Engineer: The target is sulfurtransferase TusD from Buchnera aphidicola subsp. Baizongia pistaciae: MNYTVLVIGPPYSTQNSTSAFLFSRAVILNHHKLLSIFFYCDGALNANKFISPNFNECNLVEEWTWLHNKYLVKLCVCVSAALRRGVIDVVSNTKQNKNIKVGNLKSSFFLTGLGEFSNYLKISDRVIQF

The starting antibody Fv, with heavy (HC) and light (LC) chains each numbered sequentially, is: VH: QVQLVQSGAEVKKPGASVKVSCKASGYTITDHEMNWMRQAPGQGLEWMGWIVAKRGLITYADKFQGRVTFTLDTSISTAYMELSRLRSDDTAVYYCARLRYADTNEKDYWGQGTLVTVSS VL: DVVMTQSPLSLPVTLGQPASISCRSSQSLVYADGRNILHWYLQKPGQSPQLLIYLASNRDSGVPDRFSGSGSGTDFTLKISRVEAEDVGVYYCMQSGILPYTFGQGTKLEIK

Analyst: All structures and binding effects here come from computational prediction, not laboratory measurement.

Engineer: Does the HC Ala102Pro/Asp103Asn candidate lose affinity?

Analyst: No, predicted affinity rises slightly, making it the template for further edits. In CDR-H3, proline gives up a backbone hydrogen bond to target Asn69 and packs against target Lys70 instead of Leu72. Asparagine keeps aspartate's contacts, adding packing on target Asn69 and a bond to the His68 backbone.

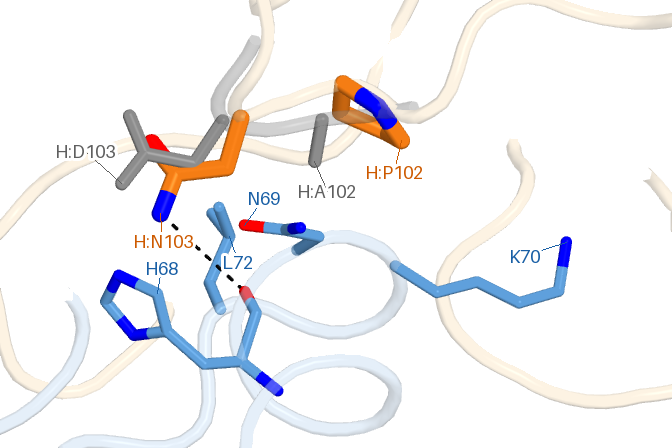
HC Ala102Pro/Asp103Asn, with old side chains gray, new ones orange, and target His68, Asn69, Lys70 and Leu72 blue. Each close-up shows one of several predicted models, with close polar atoms joined by dashes; a bond that most other predictions lack is treated as absent in the text.

Engineer: Is HC Leu99Phe/Lys107Gly with LC Ala32Ser worth synthesizing for tighter binding?

Analyst: No, it is predicted to bind worse. The CDR-L1 serine adds hydrogen bonds to target Leu35, Leu72 and Tyr120, while neither HC position steadily touches the target, so the contacts leave the decline unexplained.

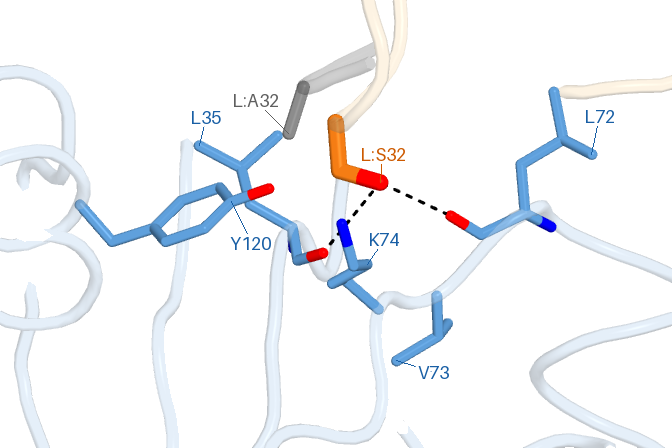
LC Ala32Ser beside target Leu35, Leu72 and Tyr120.

Engineer: Does HC Val52Asp/Asn105Asp with LC Ala32Ser improve on the template?

Analyst: Yes, it is a predicted improvement and becomes the template. Serine trades alanine's packing on target Leu35 and Tyr120 for Lys74 contact and a bond to the Leu72 backbone. HC Asp52 grazes target Trp66, HC Asp105 makes no steady contact, and HC Lys54 gains a salt bridge to target Glu62. No single edit can take the credit.

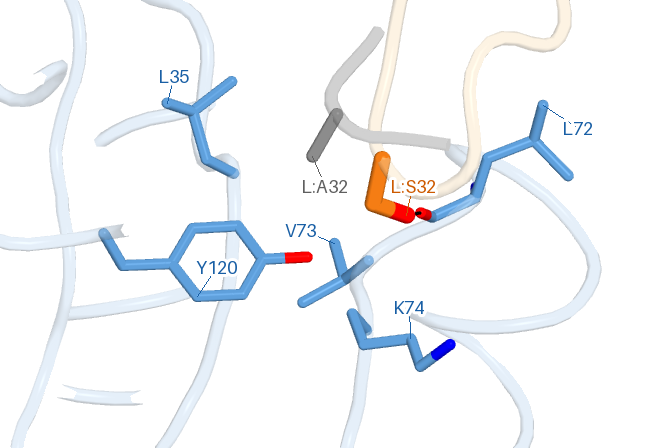
LC Ala32Ser beside target Leu72 and Lys74.

Engineer: Does HC Arg55Asn with LC Tyr31Leu/Ile98Tyr cost affinity?

Analyst: Yes, the predicted loss is large. In the template, the CDR-H2 arginine pairs with target Glu63 and lies against Trp66, while both LC residues touch target Lys33. Losing those contacts may matter, but this candidate cannot be placed reliably.

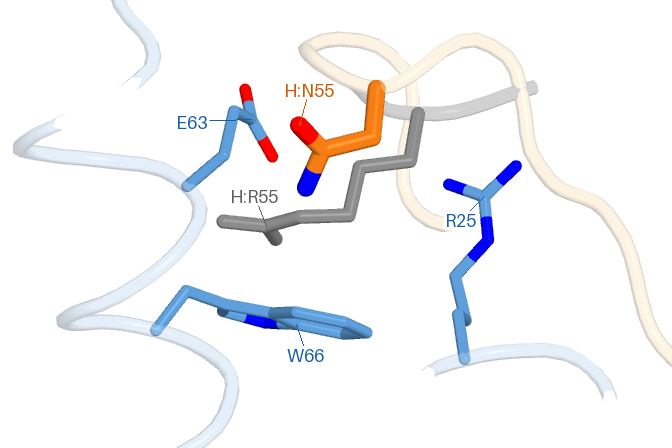
HC Arg55Asn with target Arg25, Glu63 and Trp66.

Engineer: Is HC Arg55Trp with LC Val30Asp/Arg35Tyr worth making?

Analyst: No, modelled binding is far worse. Tryptophan reaches target Phe21, Leu22 and Arg25, but offers Glu63 a hydrogen bond in place of a salt bridge. The edited LC positions keep their contacts, though LC Ser28 and Tyr31 let go of target Lys33.

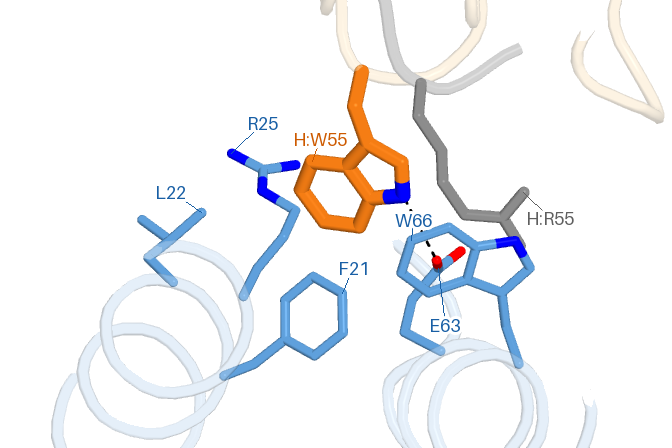
HC Arg55Trp among target Phe21, Leu22, Arg25 and Glu63.

Engineer: Is HC Gly56Asp with LC Arg35Lys/Ile98Leu an improvement?

Analyst: Yes, a slight one in the predictions, and it becomes the template. The CDR-L3 leucine contacts target His32 rather than His31, retaining Lys33. The lysine still touches target Leu72, and HC position 56 still lacks steady contact. LC Asp33 gains a salt bridge with target Lys74, which may help.

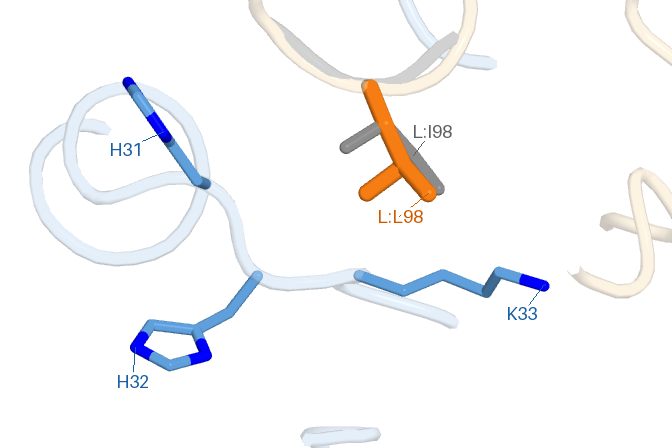
LC Ile98Leu beside target His31, His32 and Lys33.

Engineer: Does HC Asp52Ile/Arg55Val with LC Ser28Gln weaken binding?

Analyst: Yes, predicted binding falls sharply, and no dependable pose emerges. Valine cannot reproduce arginine's salt bridge to target Glu63, one possible cause. The other edits alter residues that grazed target Trp66 and bonded to Lys33.

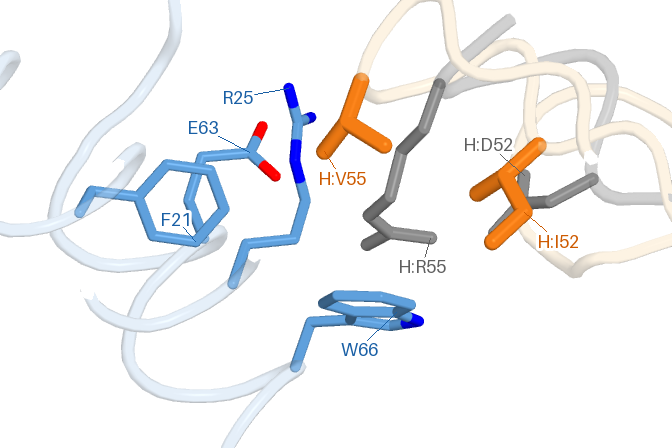
HC Asp52Ile/Arg55Val with target Glu63 and Trp66.

Engineer: Does HC Tyr101Asp with LC Tyr31Asp/Ser32Leu merit synthesis?

Analyst: No, weaker binding is expected. HC Asp101 forms a salt bridge with target Lys70 but loses tyrosine's packing on Trp66 and Asn69. Leucine lacks serine's bond to target Leu72, and LC positions 28, 30 and 31 release target Lys33, suggesting a poorly seated CDR-L1.

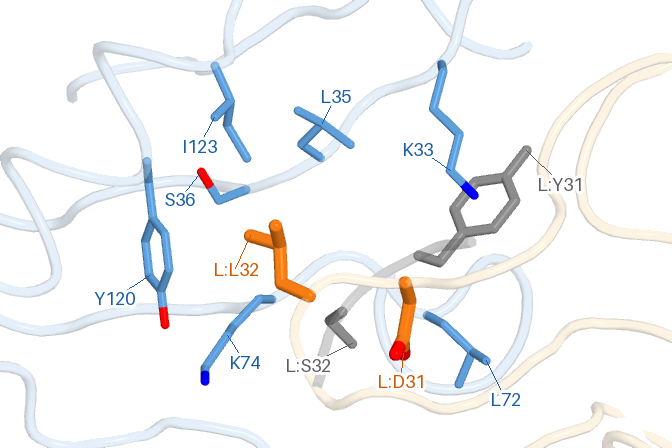
LC Tyr31Asp/Ser32Leu near target Lys33, Leu72 and Lys74.

Engineer: Does HC Tyr101Thr with LC Leu99Asn beat the template?

Analyst: No, they are predicted to be roughly equal, so the template stays. Threonine keeps contact with target Asn69 and Lys70 but not Trp66. Asparagine preserves the backbone bond to target His31 without leucine's packing on Leu29 and His31. That packing seems dispensable in this combination.

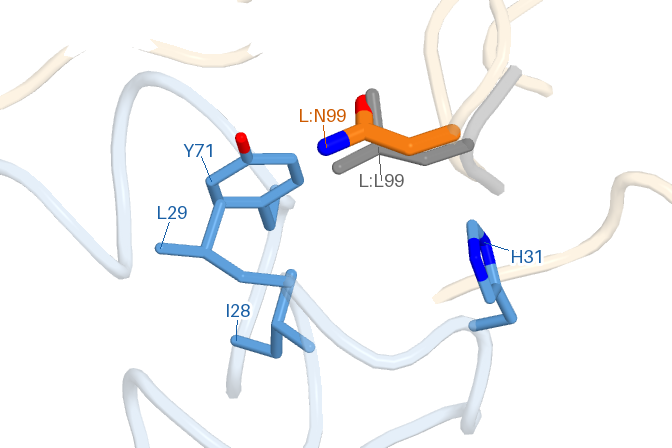
LC Leu99Asn near target Leu29 and His31.

Engineer: Does HC Asp52His/Leu57Asp with LC Ser32Val lose affinity?

Analyst: Yes, computed affinity drops. Histidine still just grazes target Trp66, but HC Asp57 gives up leucine's packing on target Arg25 and Leu29, and valine loses serine's bond to target Leu72. Charge may suit the greasy Leu29 patch poorly.

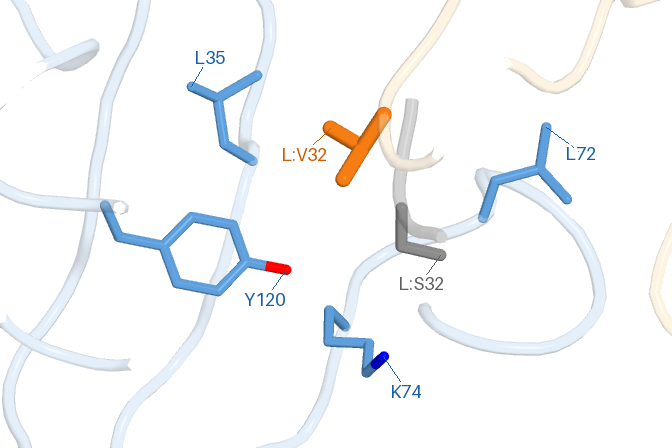
LC Ser32Val near target Leu35, Leu72 and Tyr120.

Engineer: Is HC Arg55Lys with LC Ile37Trp worth synthesizing?

Analyst: No, it is predicted to bind far worse, with no trustworthy pose. The CDR-L1 isoleucine fits against target Tyr71 and Leu72, where tryptophan may be too bulky. Replacing the arginine that pairs with target Glu63 could also contribute.

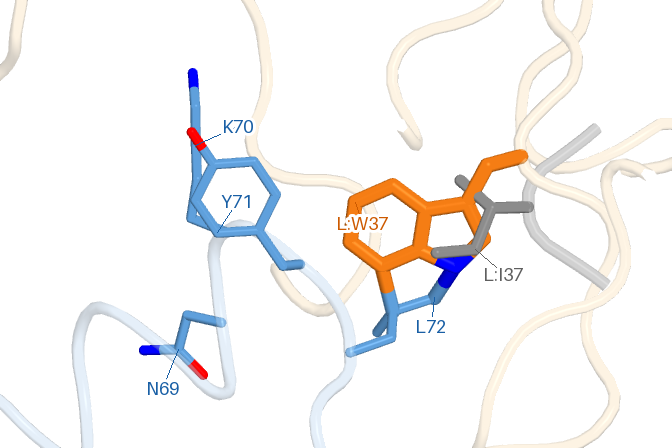
LC Ile37Trp with target Tyr71 and Leu72.

Engineer: Is HC Asn103Trp with LC Ser32Trp/Leu55Tyr a step forward?

Analyst: No, the prediction is a large step backward. HC Trp103 loses the backbone bond to target Asn69, and the CDR-L2 tyrosine only brushes target Leu72, where leucine packed. LC Trp32 reaches target Phe110, but these added rings may crowd the site.

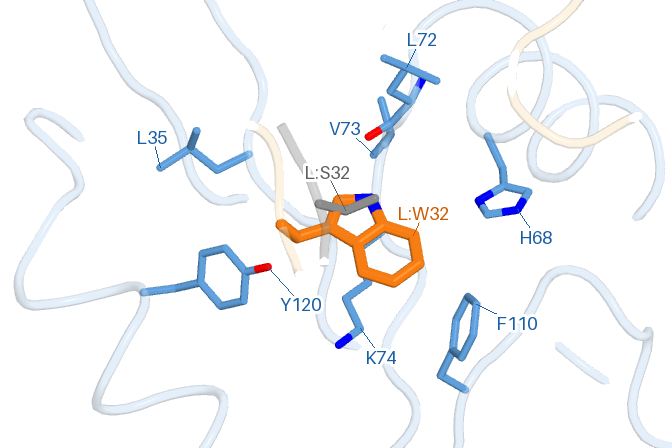
LC Ser32Trp near target Leu72, Lys74 and Phe110.

Engineer: Does HC Asp52Leu/Arg55Lys with LC Asp33Ala reduce affinity?

Analyst: Yes, modelled affinity is lower. Lysine keeps the salt bridge to target Glu63, and leucine packs more fully against Trp66. Alanine, however, forfeits the salt bridge to target Lys74, a plausible cause.

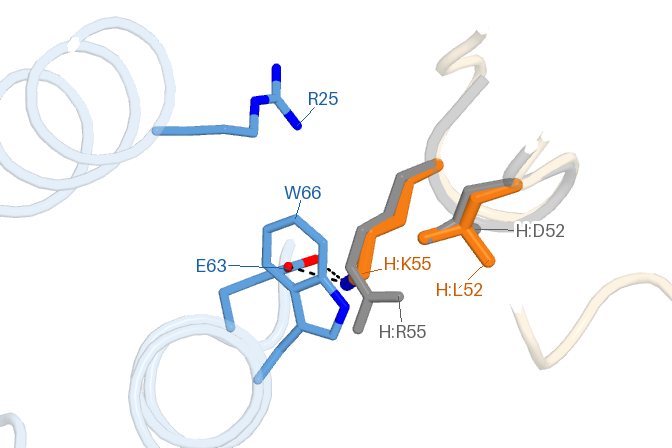
HC Asp52Leu/Arg55Lys beside target Glu63 and Trp66.

Engineer: Is HC Leu57Val/Tyr101Asn with LC Val30Glu worth making?

Analyst: Probably not, as predicted binding is slightly worse. The smaller HC side chains lose some packing, valine on target Arg25 and asparagine on target Trp66. Glutamate keeps the bond to target Lys33, which uses the binder's backbone.

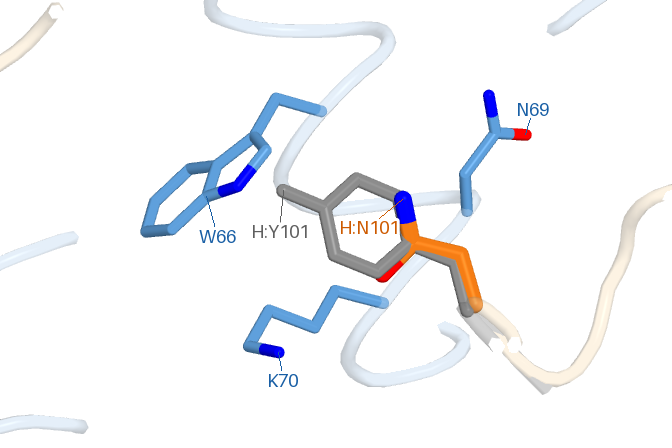
HC Tyr101Asn with target Trp66, Asn69 and Lys70.

Engineer: Does HC Pro102Asn with LC Leu29Tyr/Asp33Glu improve on the template?

Analyst: No, it is computed to be far worse. Asparagine adds bonds to target Asn69 and Lys70, and glutamate still pairs with Lys74. However, tyrosine loses leucine's faint touch on target Lys33, and LC Val30 loses its backbone bond there. These changes hardly explain so large a drop.

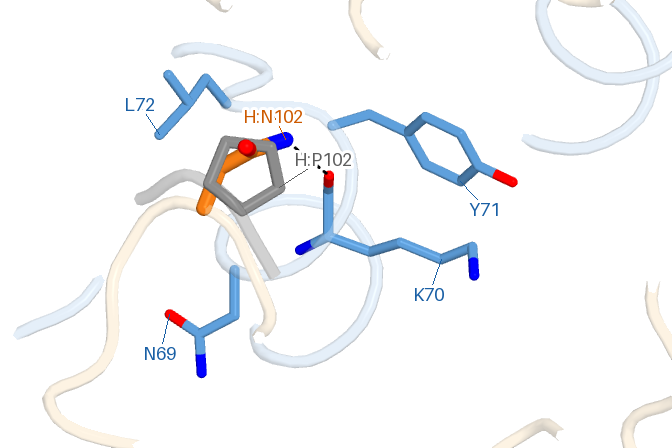
HC Pro102Asn beside target Asn69, Lys70 and Leu72.

Engineer: Does HC Arg55Lys with LC Leu55Val lose affinity?

Analyst: Yes, a loss is predicted. Lysine stays against target Trp66 but here misses the salt bridge to Glu63, while the shorter valine no longer reaches target Leu72. Either could be responsible.

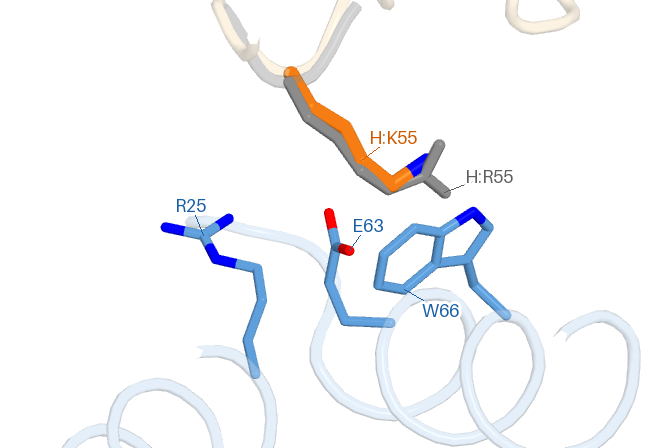
HC Arg55Lys with target Glu63 and Trp66.

Engineer: Does HC Glu33Met with LC Ser32Asp/Asp33Ala merit synthesis?

Analyst: No, much weaker binding is expected. The CDR-H1 methionine touches target Lys70 but cannot pair with its charge as glutamate did. LC Asp32 takes over the salt bridge to target Lys74 from its neighbour, but loses serine's bond to Leu72.

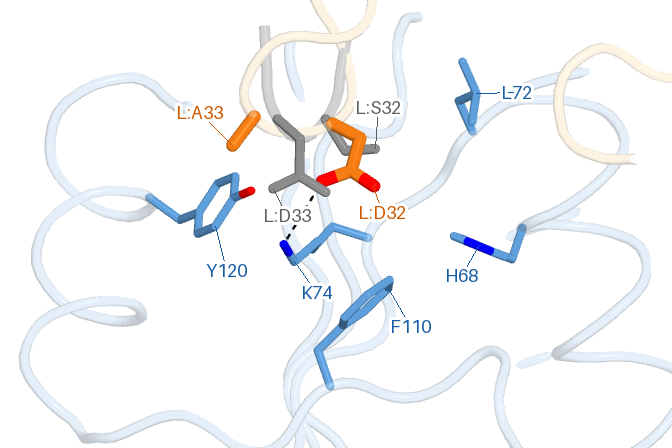
LC Ser32Asp/Asp33Ala near target Leu72 and Lys74.

Engineer: Is HC Asp56Gly with LC Asp33Ala/Lys35Arg an improvement?

Analyst: No, it is a predicted step backward. The restored glycine and arginine leave their positions' contacts unchanged. Alanine again removes the salt bridge to target Lys74, and LC Ser32 also loses that lysine, suggesting it is a useful anchor.

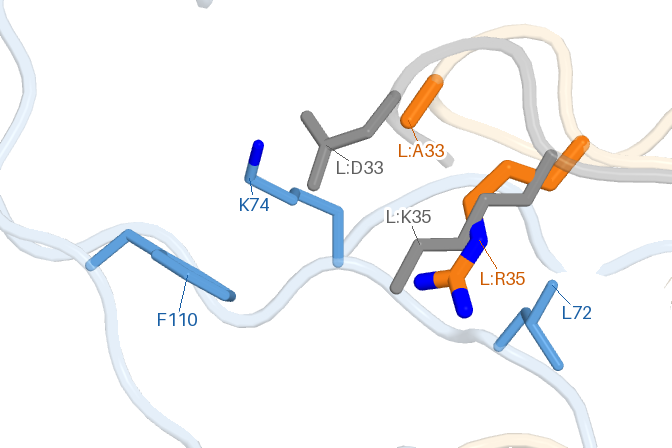
LC Asp33Ala/Lys35Arg near target Leu72 and Lys74.

Engineer: Which design comes out best overall?

Analyst: The template carrying HC Val52Asp/Gly56Asp/Ala102Pro/Asp103Asn/Asn105Asp and LC Ala32Ser/Arg35Lys/Ile98Leu. It is predicted to bind far better than the start, with moderate confidence in its interface. Its sequence is: VH: QVQLVQSGAEVKKPGASVKVSCKASGYTITDHEMNWMRQAPGQGLEWMGWIDAKRDLITYADKFQGRVTFTLDTSISTAYMELSRLRSDDTAVYYCARLRYPNTDEKDYWGQGTLVTVSS VL: DVVMTQSPLSLPVTLGQPASISCRSSQSLVYSDGKNILHWYLQKPGQSPQLLIYLASNRDSGVPDRFSGSGSGTDFTLKISRVEAEDVGVYYCMQSGLLPYTFGQGTKLEIK

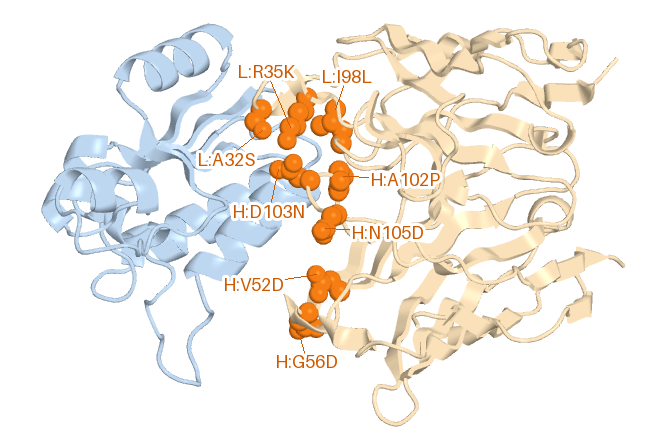
The whole final complex, with the target pale blue, the binder pale orange and side chains changed from the start as orange spheres.

Engineer: What does this target want from a binder?

Analyst: The predictions favor complementary charges: HC Arg55 at target Glu63, HC Glu33 at target Lys70, and LC Asp33 at target Lys74. Every candidate replacing one of these fares worse, even with a similar residue, although other edits always come along.

They also favor compact polar side chains that bond to the target's backbone, with HC Asn103 at target His68 and LC Ser32 at target Leu72, and a CDR-L1 backbone that holds target Lys33. Medium-sized hydrophobic residues supply packing, with LC Ile37 and Leu55 around target Leu72 and HC Leu57 on target Arg25 and Leu29. HC Tyr101 and LC Leu99 appear more tolerant of change.

The predictions argue against adding bulky aromatics around target Leu72, putting charge at HC position 57, or trading the salt bridges for extra packing. Since no edit appears alone, each of these preferences remains an inference.